# Nanobody edits against the DNA translocase FtsK

A helical tyrosine was the only aromatic residue in this site on FtsK, a DNA translocase from Pseudomonadota. Around it lay basic, acidic, polar and aliphatic side chains. All structures and changes in binding described here came from computation, not measurement.

Target sequence: APGESSGEADPMYDQAVAIVLQHRKASISLVQRHLRIGYNRAARLLEQMEKSGLVGALAANEDLSRFIL

Starting nanobody: QVQLVESGGGLVQPGGSLRLSCAASGFTLSRYEVNWYRQVPGQGLEWVTSISTGGTTYYADSVKGRFTVSRDNPKSTVSLQMNSLKPEDTGVYYCMAENTTSYYDSHWGQGTQVTVSS

This is the structural model for those sequences.
């Protein structure tokens, strides 16, 4: 689909998702401090989460089981 | 119209103190987690500290025990008290507000210079 990211999975994506779900916060600084990664990488991971619908679902307090690995 | 402005930077001797301020206008800061970052020459953008909407604080290991972040939601400000300053703390300090509603949203200030030198 147009606008889909390249789909190159950052190897830390699943870990970043787990952190966001554990803390119920979609925050760049949260991801940075837990994964010890640079700002740009954390921002890209959060952008991917937003495109997957995770950020919206978290904000709406939806059932997040579809995002758990 | 939406703006974050940092202030309070300057030149200070090692061991000294500074208090930075981050003032918000055009949006409701109380709904945002606020982060301080610093740009140190040669090292890129480094996360320093965060304060949640509920007031919970987090600190990078390099600043724990020396820096204290606080917020004053009625005044739409966040402050960073920096004690026992070291030359390694030299850099441009930025505040950044993050909010997750139905999509990710963030606002950045333009930065304030902190120089720790004798």
């Amino acid at each position: 689909a147009p606008g889909e990211s390249s789909g190159e999975a950052d190897p830390m994506y699943d870990q970043a998702v787990a952190i966001v779900l554990q803390h119920r916060k979609a925050s760049i600084s949260l991801v940075q401090r837990h994964l010890r990664i640079g700002y740009n990488r954390a921002a890209r991971l959060l952008e991917q989460m937003e495109k997957s619908g995770l950020v919206g679902a978290l904000a709406a307090n939806e059932d997040l089981s579809r995002f758990i690995l | 119209q939406v703006q974050l402005v940092e202030s309070g930077g300057g030149l200070v001797q090692p061991g000294g103190s500074l208090r930075l301020s981050c003032a918000a206008s055009g949006f409701t800061l109380s709904r945002y987690e606020v982060n301080w970052y610093r740009q140190v020459p040669g090292q890129g953008l480094e996360w320093v500290t965060s304060i949640s909407t509920g007031g919970t604080t987090y600190y990078a290991d390099s600043v724990k025990g020396r820096f204290t972040v606080s917020r004053d939601n009625p005044k739409s400000t966040v402050s960073l008290q920096m004690n026992s300053l070291k030359p390694e703390d030299t850099g441009v300090y930025y505040c950044m507000a993050e909010n997750t509603t139905s999509y990710y949203d963030s606002h950045w200030g333009q930065g304030t210079q902190v120089t720790v030198s004798s």

Numbering is sequential along each chain and follows no antibody scheme. In the starting model, binder framework residues Tyr37, Leu45 and Trp108 gathered around target Tyr39. Binder Trp47 and Tyr58 rested against target Arg33, while CDR3 reached target Ser27, Ile28 and Leu46. Each step began from the running best.

## 1. S106W

The first edit, S106W, replaced a CDR3 serine that had no lasting target contact. Computed binding went down. The tryptophan reached target Ile28, but binder Tyr104 lost its own contact there, suggesting that the two rings competed for one surface.

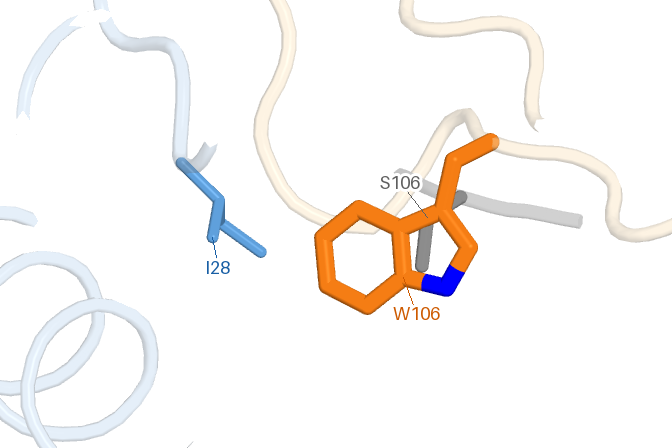
S106W beside target Ile28, with the old side chain gray, the new one orange and the target blue. Only one of the repeated predictions is pictured each time, with dashes for its possible hydrogen bonds; the text follows the consensus of the predictions, so the two can differ.

## 2. G54S, Y103F, Y104K, S106W

This step combined G54S in CDR2 with Y103F, Y104K and S106W in CDR3. Of the old residues, only Tyr104 had steady contacts, with target Ile28 and Leu46. The modelled interface improved, and all four edits entered the running best.

Binder Phe103 settled against target Ile28, Leu46, Glu47, Glu50 and Val55, and binder Lys104 formed salt bridges with both glutamates. The new tryptophan lay on target Ile28, while the new serine made no steady contact. Binder Glu33 also gained a salt bridge to target Lys25, and binder Thr100 a backbone-to-backbone hydrogen bond with target Ala26. The loop probably benefited from placing a nonpolar ring on a hydrophobic patch and a positive charge at its acidic rim, although no single edit could be credited.

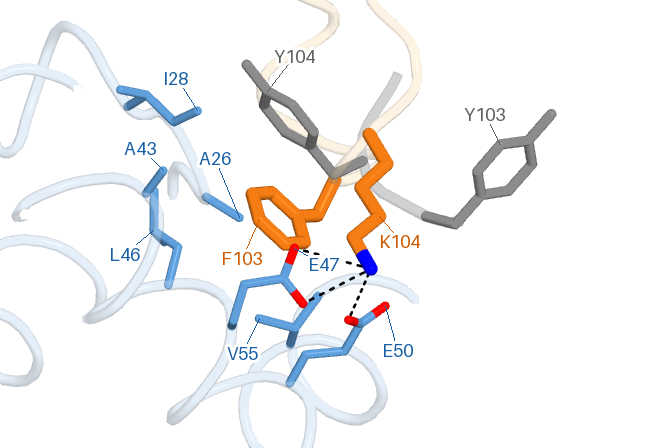
Y103F and Y104K near target Ile28, Leu46, Glu47 and Glu50, with the old binder overlaid on the new pose.

## 3. F103I

F103I exchanged the ring on that hydrophobic patch for a branched aliphatic side chain. The design came out far behind in the prediction. Isoleucine retained target Leu46, Glu50 and Val55 but missed Ile28 and Glu47, and binder Lys104 lost its bridge to that glutamate. Hydrophobicity was apparently insufficient without the ring's reach.

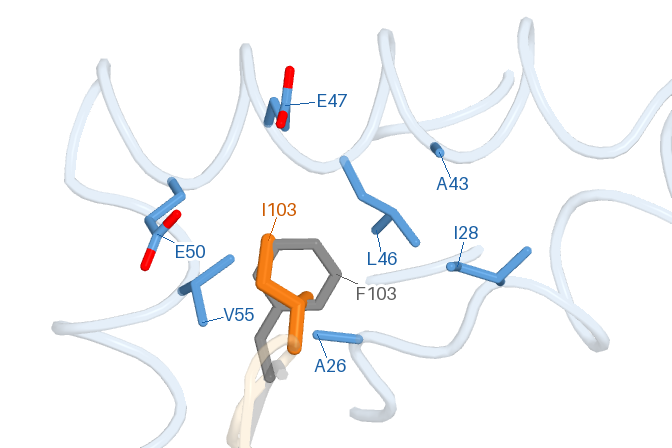
F103I among target Ile28, Leu46, Glu50 and Val55.

## 4. E33M, S50A, F103L, K104R

E33M removed a CDR1 glutamate paired with target Lys25 and Arg33, and S50A altered a CDR2 serine that grazed target Ser29 and Arg33. F103L and K104R changed the residues on the hydrophobic patch and its acidic rim. Computed binding fell sharply. No reliable pose emerged, so lost charge pairing and the missing ring remained only possible causes.

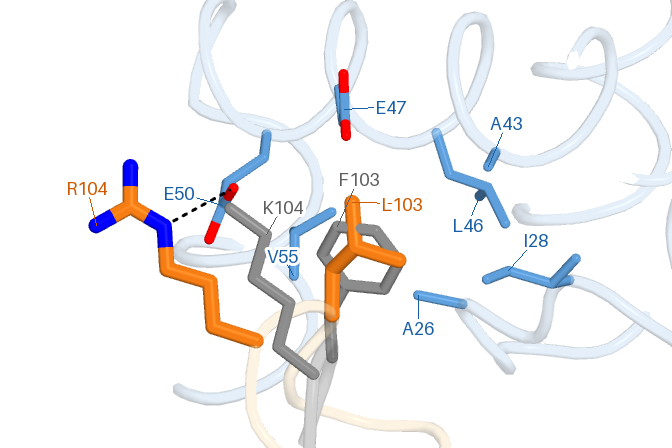
F103L and K104R with target Leu46, Glu47 and Glu50.

## 5. Y58Q, M96I, E98N, T100D

Y58Q replaced the CDR2 ring on target Arg33, and M96I a CDR3 residue brushing target Tyr39. E98N removed a glutamate hydrogen-bonded to target Ser27, Ser29 and the Ile28 backbone. T100D changed the threonine lying along target Lys25, Ala26 and Ser27. The modelled interface deteriorated severely, leaving no trustworthy placement. Disrupted hydrogen bonding was plausible, but the four effects could not be separated.

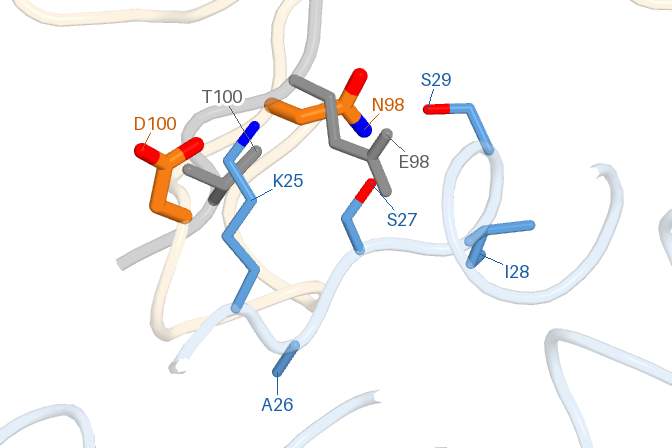
T100D and E98N beside target Lys25 through Ser29.

## 6. E98W

E98W alone put tryptophan in place of the CDR3 glutamate bonded to those two target serines. Computed binding went down steeply, and the binder could not be positioned with confidence. A bulky indole presumably could not stand in for a carboxylate that accepted hydrogen bonds.

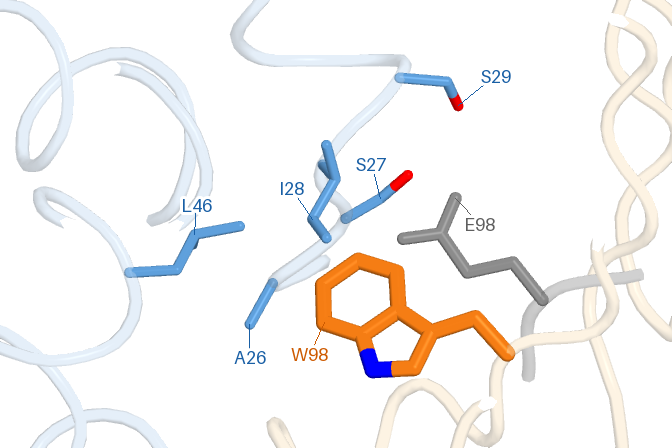
E98W near target Ser27, Ile28 and Ser29.

## 7. T100R

T100R introduced a long cation where threonine had touched target Lys25 and Ser27 and bonded to the Ala26 backbone. The prediction put it far behind. Arginine only skimmed target Lys25, and the backbone pairing disappeared, although binder Glu98 gained a bond to the target Ser29 backbone. The larger side chain probably kept the two loops from pairing closely.

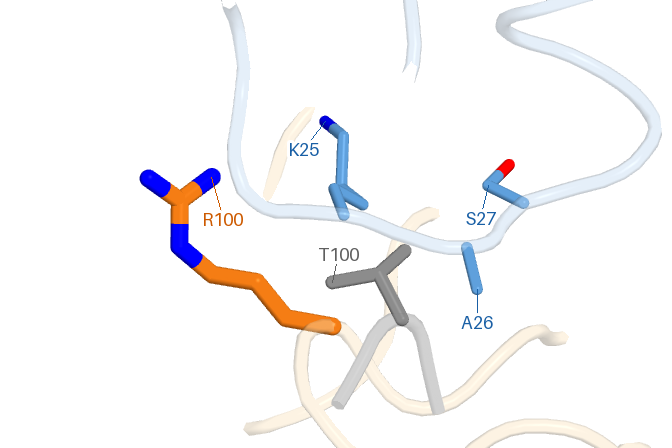
T100R beside target Lys25, Ala26 and Ser27.

## 8. T100W

T100W placed an uncharged aromatic where the same threonine had lain along the target loop. The modelled interface deteriorated greatly. Tryptophan contacted only target Lys25, which lost its salt bridge to binder Glu33, and binder Glu98 no longer packed against target Ile28. Bulk, more than charge, seemed the problem shared with arginine.

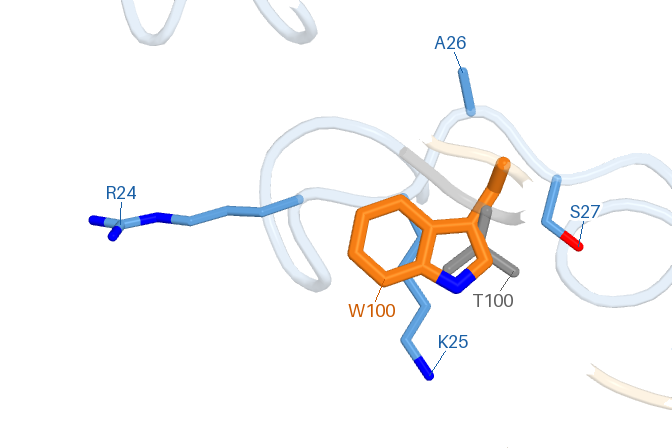
T100W alongside target Arg24 through Ser27.

## 9. E98N

E98N, now on its own, shortened and neutralized the glutamate that engaged target Ser27, Ile28 and Ser29. Computed binding declined. Asparagine made only glancing contact with target Ala26 and Ser27. Binder Glu33 took up bonds to both target serines but gave up its bridge to Lys25, apparently an incomplete compensation.

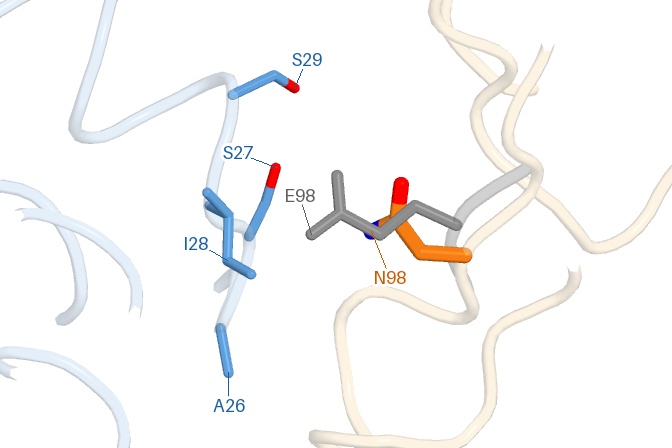
E98N with target Ala26 through Ser29.

## 10. S50N, E98G, T100P, F103A

S50N changed a serine lightly touching target Ser29 and Arg33. E98G and T100P replaced two residues bonded to the target's Ala26–Ser29 stretch, and F103A removed the ring from the hydrophobic patch. This combination finished far behind in the prediction, without a dependable pose. Removing several CDR3 anchors together was the likely cause.

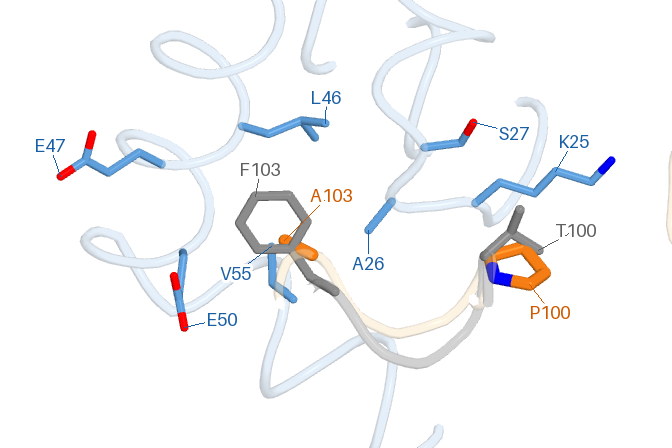
F103A and T100P near target Lys25, Ala26, Leu46 and Val55.

## 11. E33D

E33D shortened the acid bridging target Lys25 and Arg33. Computed binding was essentially unchanged, and the edit was not kept. Aspartate held only the lysine, while binder Glu98 lost its packing against target Ile28 and binder Lys104 its bridge to target Glu47. Those lost contacts appeared to contribute little.

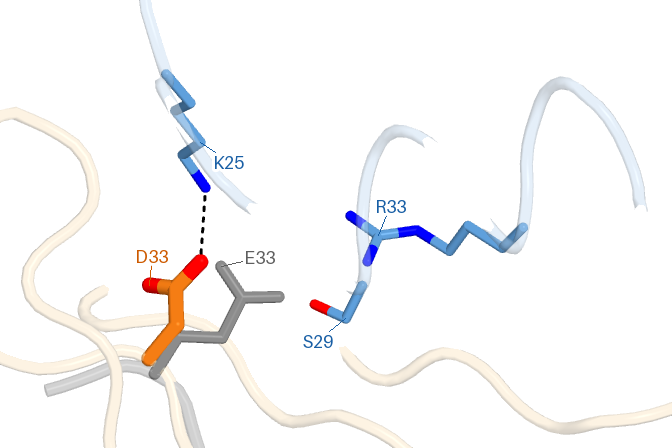
E33D with target Lys25, Ser29 and Arg33.

## 12. T101I

T101I replaced a CDR3 threonine in marginal contact with target Ala59. The design came out ahead in the prediction and became the running best. Isoleucine merely grazed target Arg24 and Ala59, and binder Lys104 lost its bridge to target Glu47. These contacts did not explain the gain.

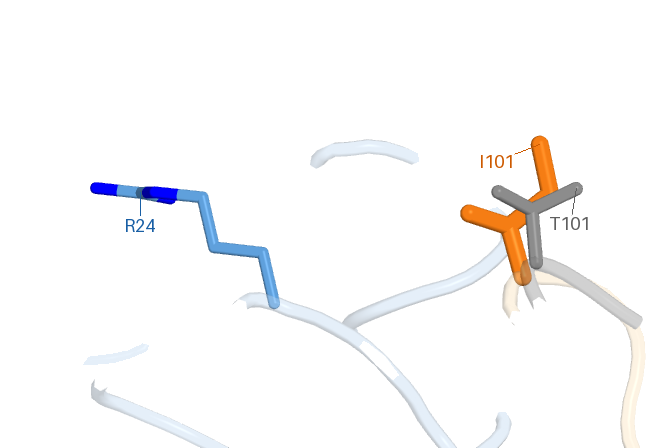
T101I near target Arg24.

## 13. N35D, M96R, T100I, I101V

N35D put a charge on a CDR1 residue hydrogen-bonded to target Ser29, and M96R added one beside target Tyr39. T100I replaced the threonine paired with target Ala26, and I101V trimmed its lightly engaged neighbor. Computed binding dropped heavily. With no credible pose, the loss could not be traced to any one edit.

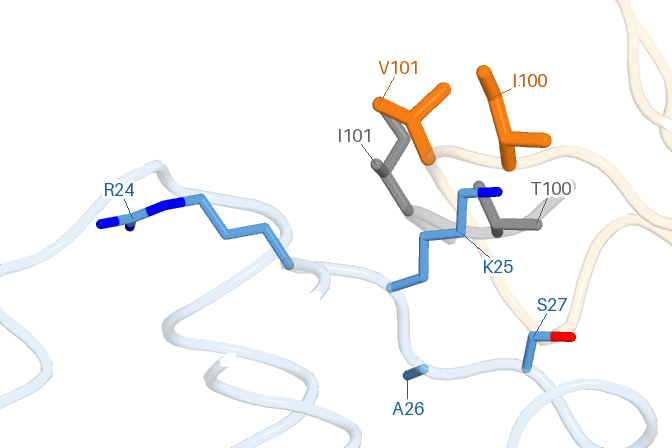
T100I and I101V beside target Arg24 through Ser27.

## 14. F103R

F103R substituted arginine for the ring spanning target Ile28, Leu46, Glu47, Glu50 and Val55. The modelled interface deteriorated markedly. Arginine formed a salt bridge with target Glu50 as binder Lys104 lost its own, so the design seemingly sacrificed hydrophobic packing for no additional charge pair.

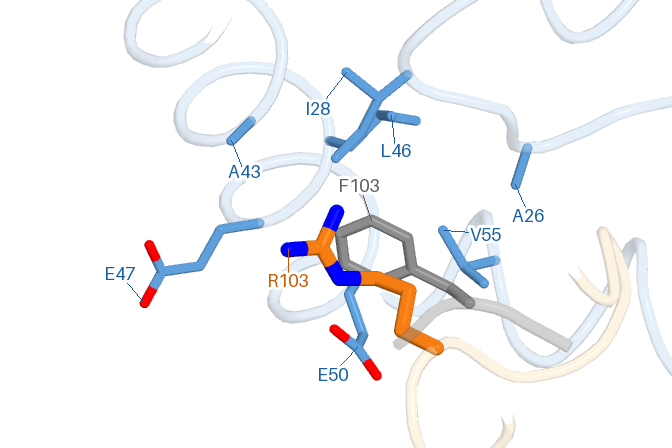
F103R among target Ile28, Leu46, Glu50 and Val55.

## 15. T100S

T100S removed a methyl group from the threonine lying against target Lys25 and Ser27. Computed binding went down. Serine preserved the target Lys25 contact and the Ala26 backbone bond but not the packing on Ser27, suggesting that the methyl contributed to the fit.

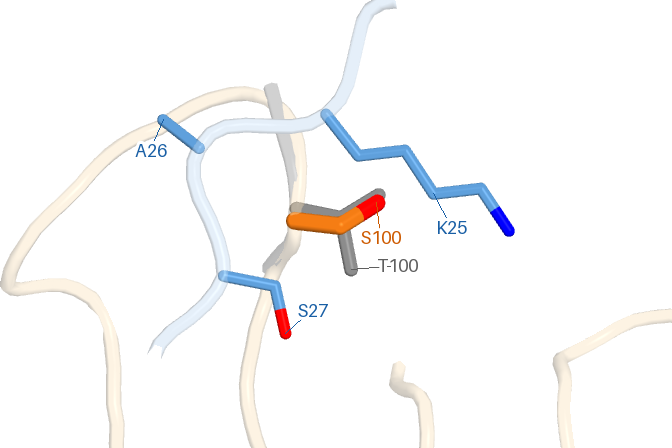
T100S with target Lys25, Ala26 and Ser27.

## 16. F103Y

F103Y restored the starting tyrosine where phenylalanine covered the hydrophobic patch. It came out behind in the prediction. Tyrosine hydrogen-bonded to target Glu47, and binder Lys104 regained its bridge there, but the ring left target Ile28. As with isoleucine and arginine, losing that nonpolar contact may have been costly.

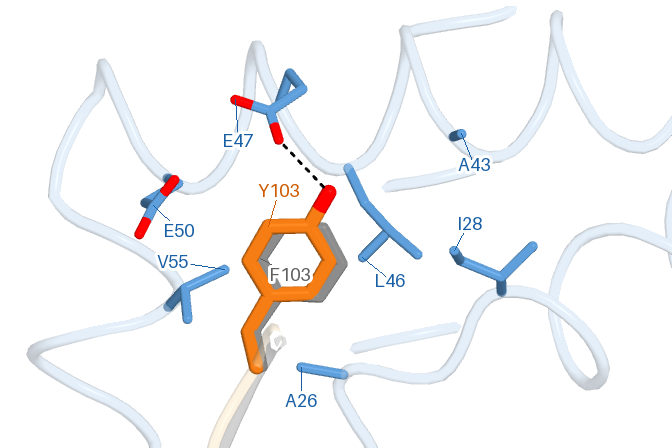
F103Y near target Ile28, Leu46 and Glu47.

## 17. N35Q

N35Q lengthened the amide bonded to target Ser29. The modelled interface deteriorated. Glutamine kept the hydrogen bond and added packing against the same serine, so the contacts offered no clear explanation.

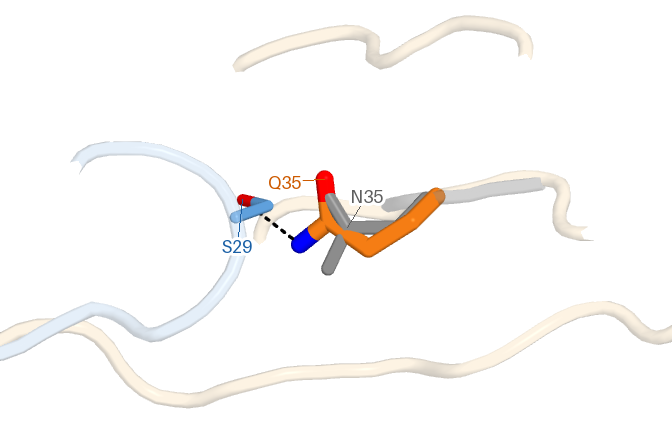
N35Q beside target Ser29.

## 18. Y58W

Y58W enlarged the CDR2 ring resting on target Arg33. Computed binding stayed about level, and the running best retained tyrosine. Tryptophan made the same contact, suggesting that either aromatic face suited the arginine.

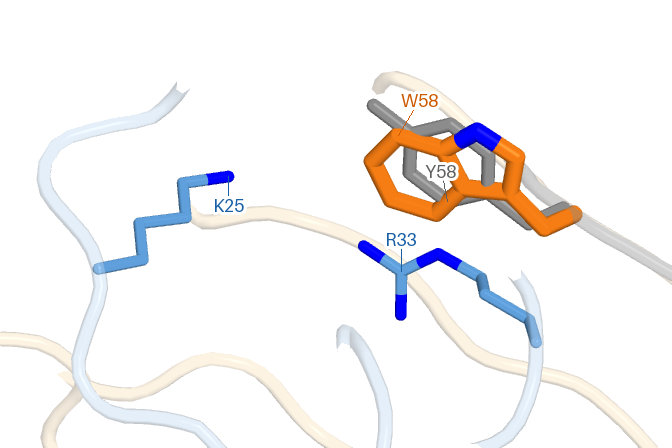
Y58W with target Lys25 and Arg33.

## 19. S52F

S52F put a ring in place of a CDR2 serine that just reached target Lys25. The design fell far behind in the prediction. Phenylalanine lay against target Arg33, and binder Glu98 gained a bond to the target Ser29 backbone. These additions did not account for the loss, though crowding around the arginine was possible.

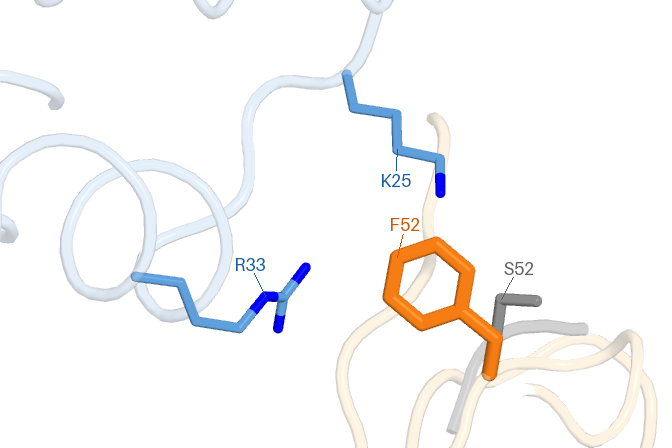
S52F near target Lys25 and Arg33.

## The overall best design and what the site favored

The overall best design came from step 12: QVQLVESGGGLVQPGGSLRLSCAASGFTLSRYEVNWYRQVPGQGLEWVTSISTSGTTYYADSVKGRFTVSRDNPKSTVSLQMNSLKPEDTGVYYCMAENTISFKDWHWGQGTQVTVSS

It carried G54S, T101I, Y103F, Y104K and S106W. Its computed binding was far above that of the starting nanobody, although confidence in the modelled interface was only moderate.

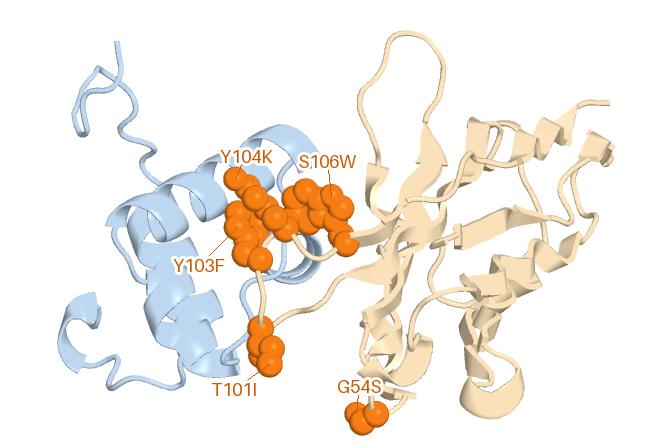
The final complex, with the target pale blue, the binder pale orange and side chains differing from the start as orange spheres.

The predictions favored a binder with phenylalanine at 103 on target Ile28, Leu46 and Val55, glutamate at 98 bonding to target Ser27 through Ser29, and compact threonine at 100 pairing with the target Ala26 backbone. They also preferred asparagine at binder position 35 and, for unclear reasons, isoleucine at 101. Binder Lys104 and Trp106 met target Glu50 and Ile28, respectively, but their benefit appeared only in a combined edit.

Either acid served at binder position 33, and either tyrosine or tryptophan at 58. The framework contacts with target Gln32, Arg33, Arg36 and Tyr39 persisted but were never varied. The predictions disfavored bulk at binder positions 52, 98 and 100, a shorter neutral residue at 98, and trading the nonpolar packing at 103 for polar contacts.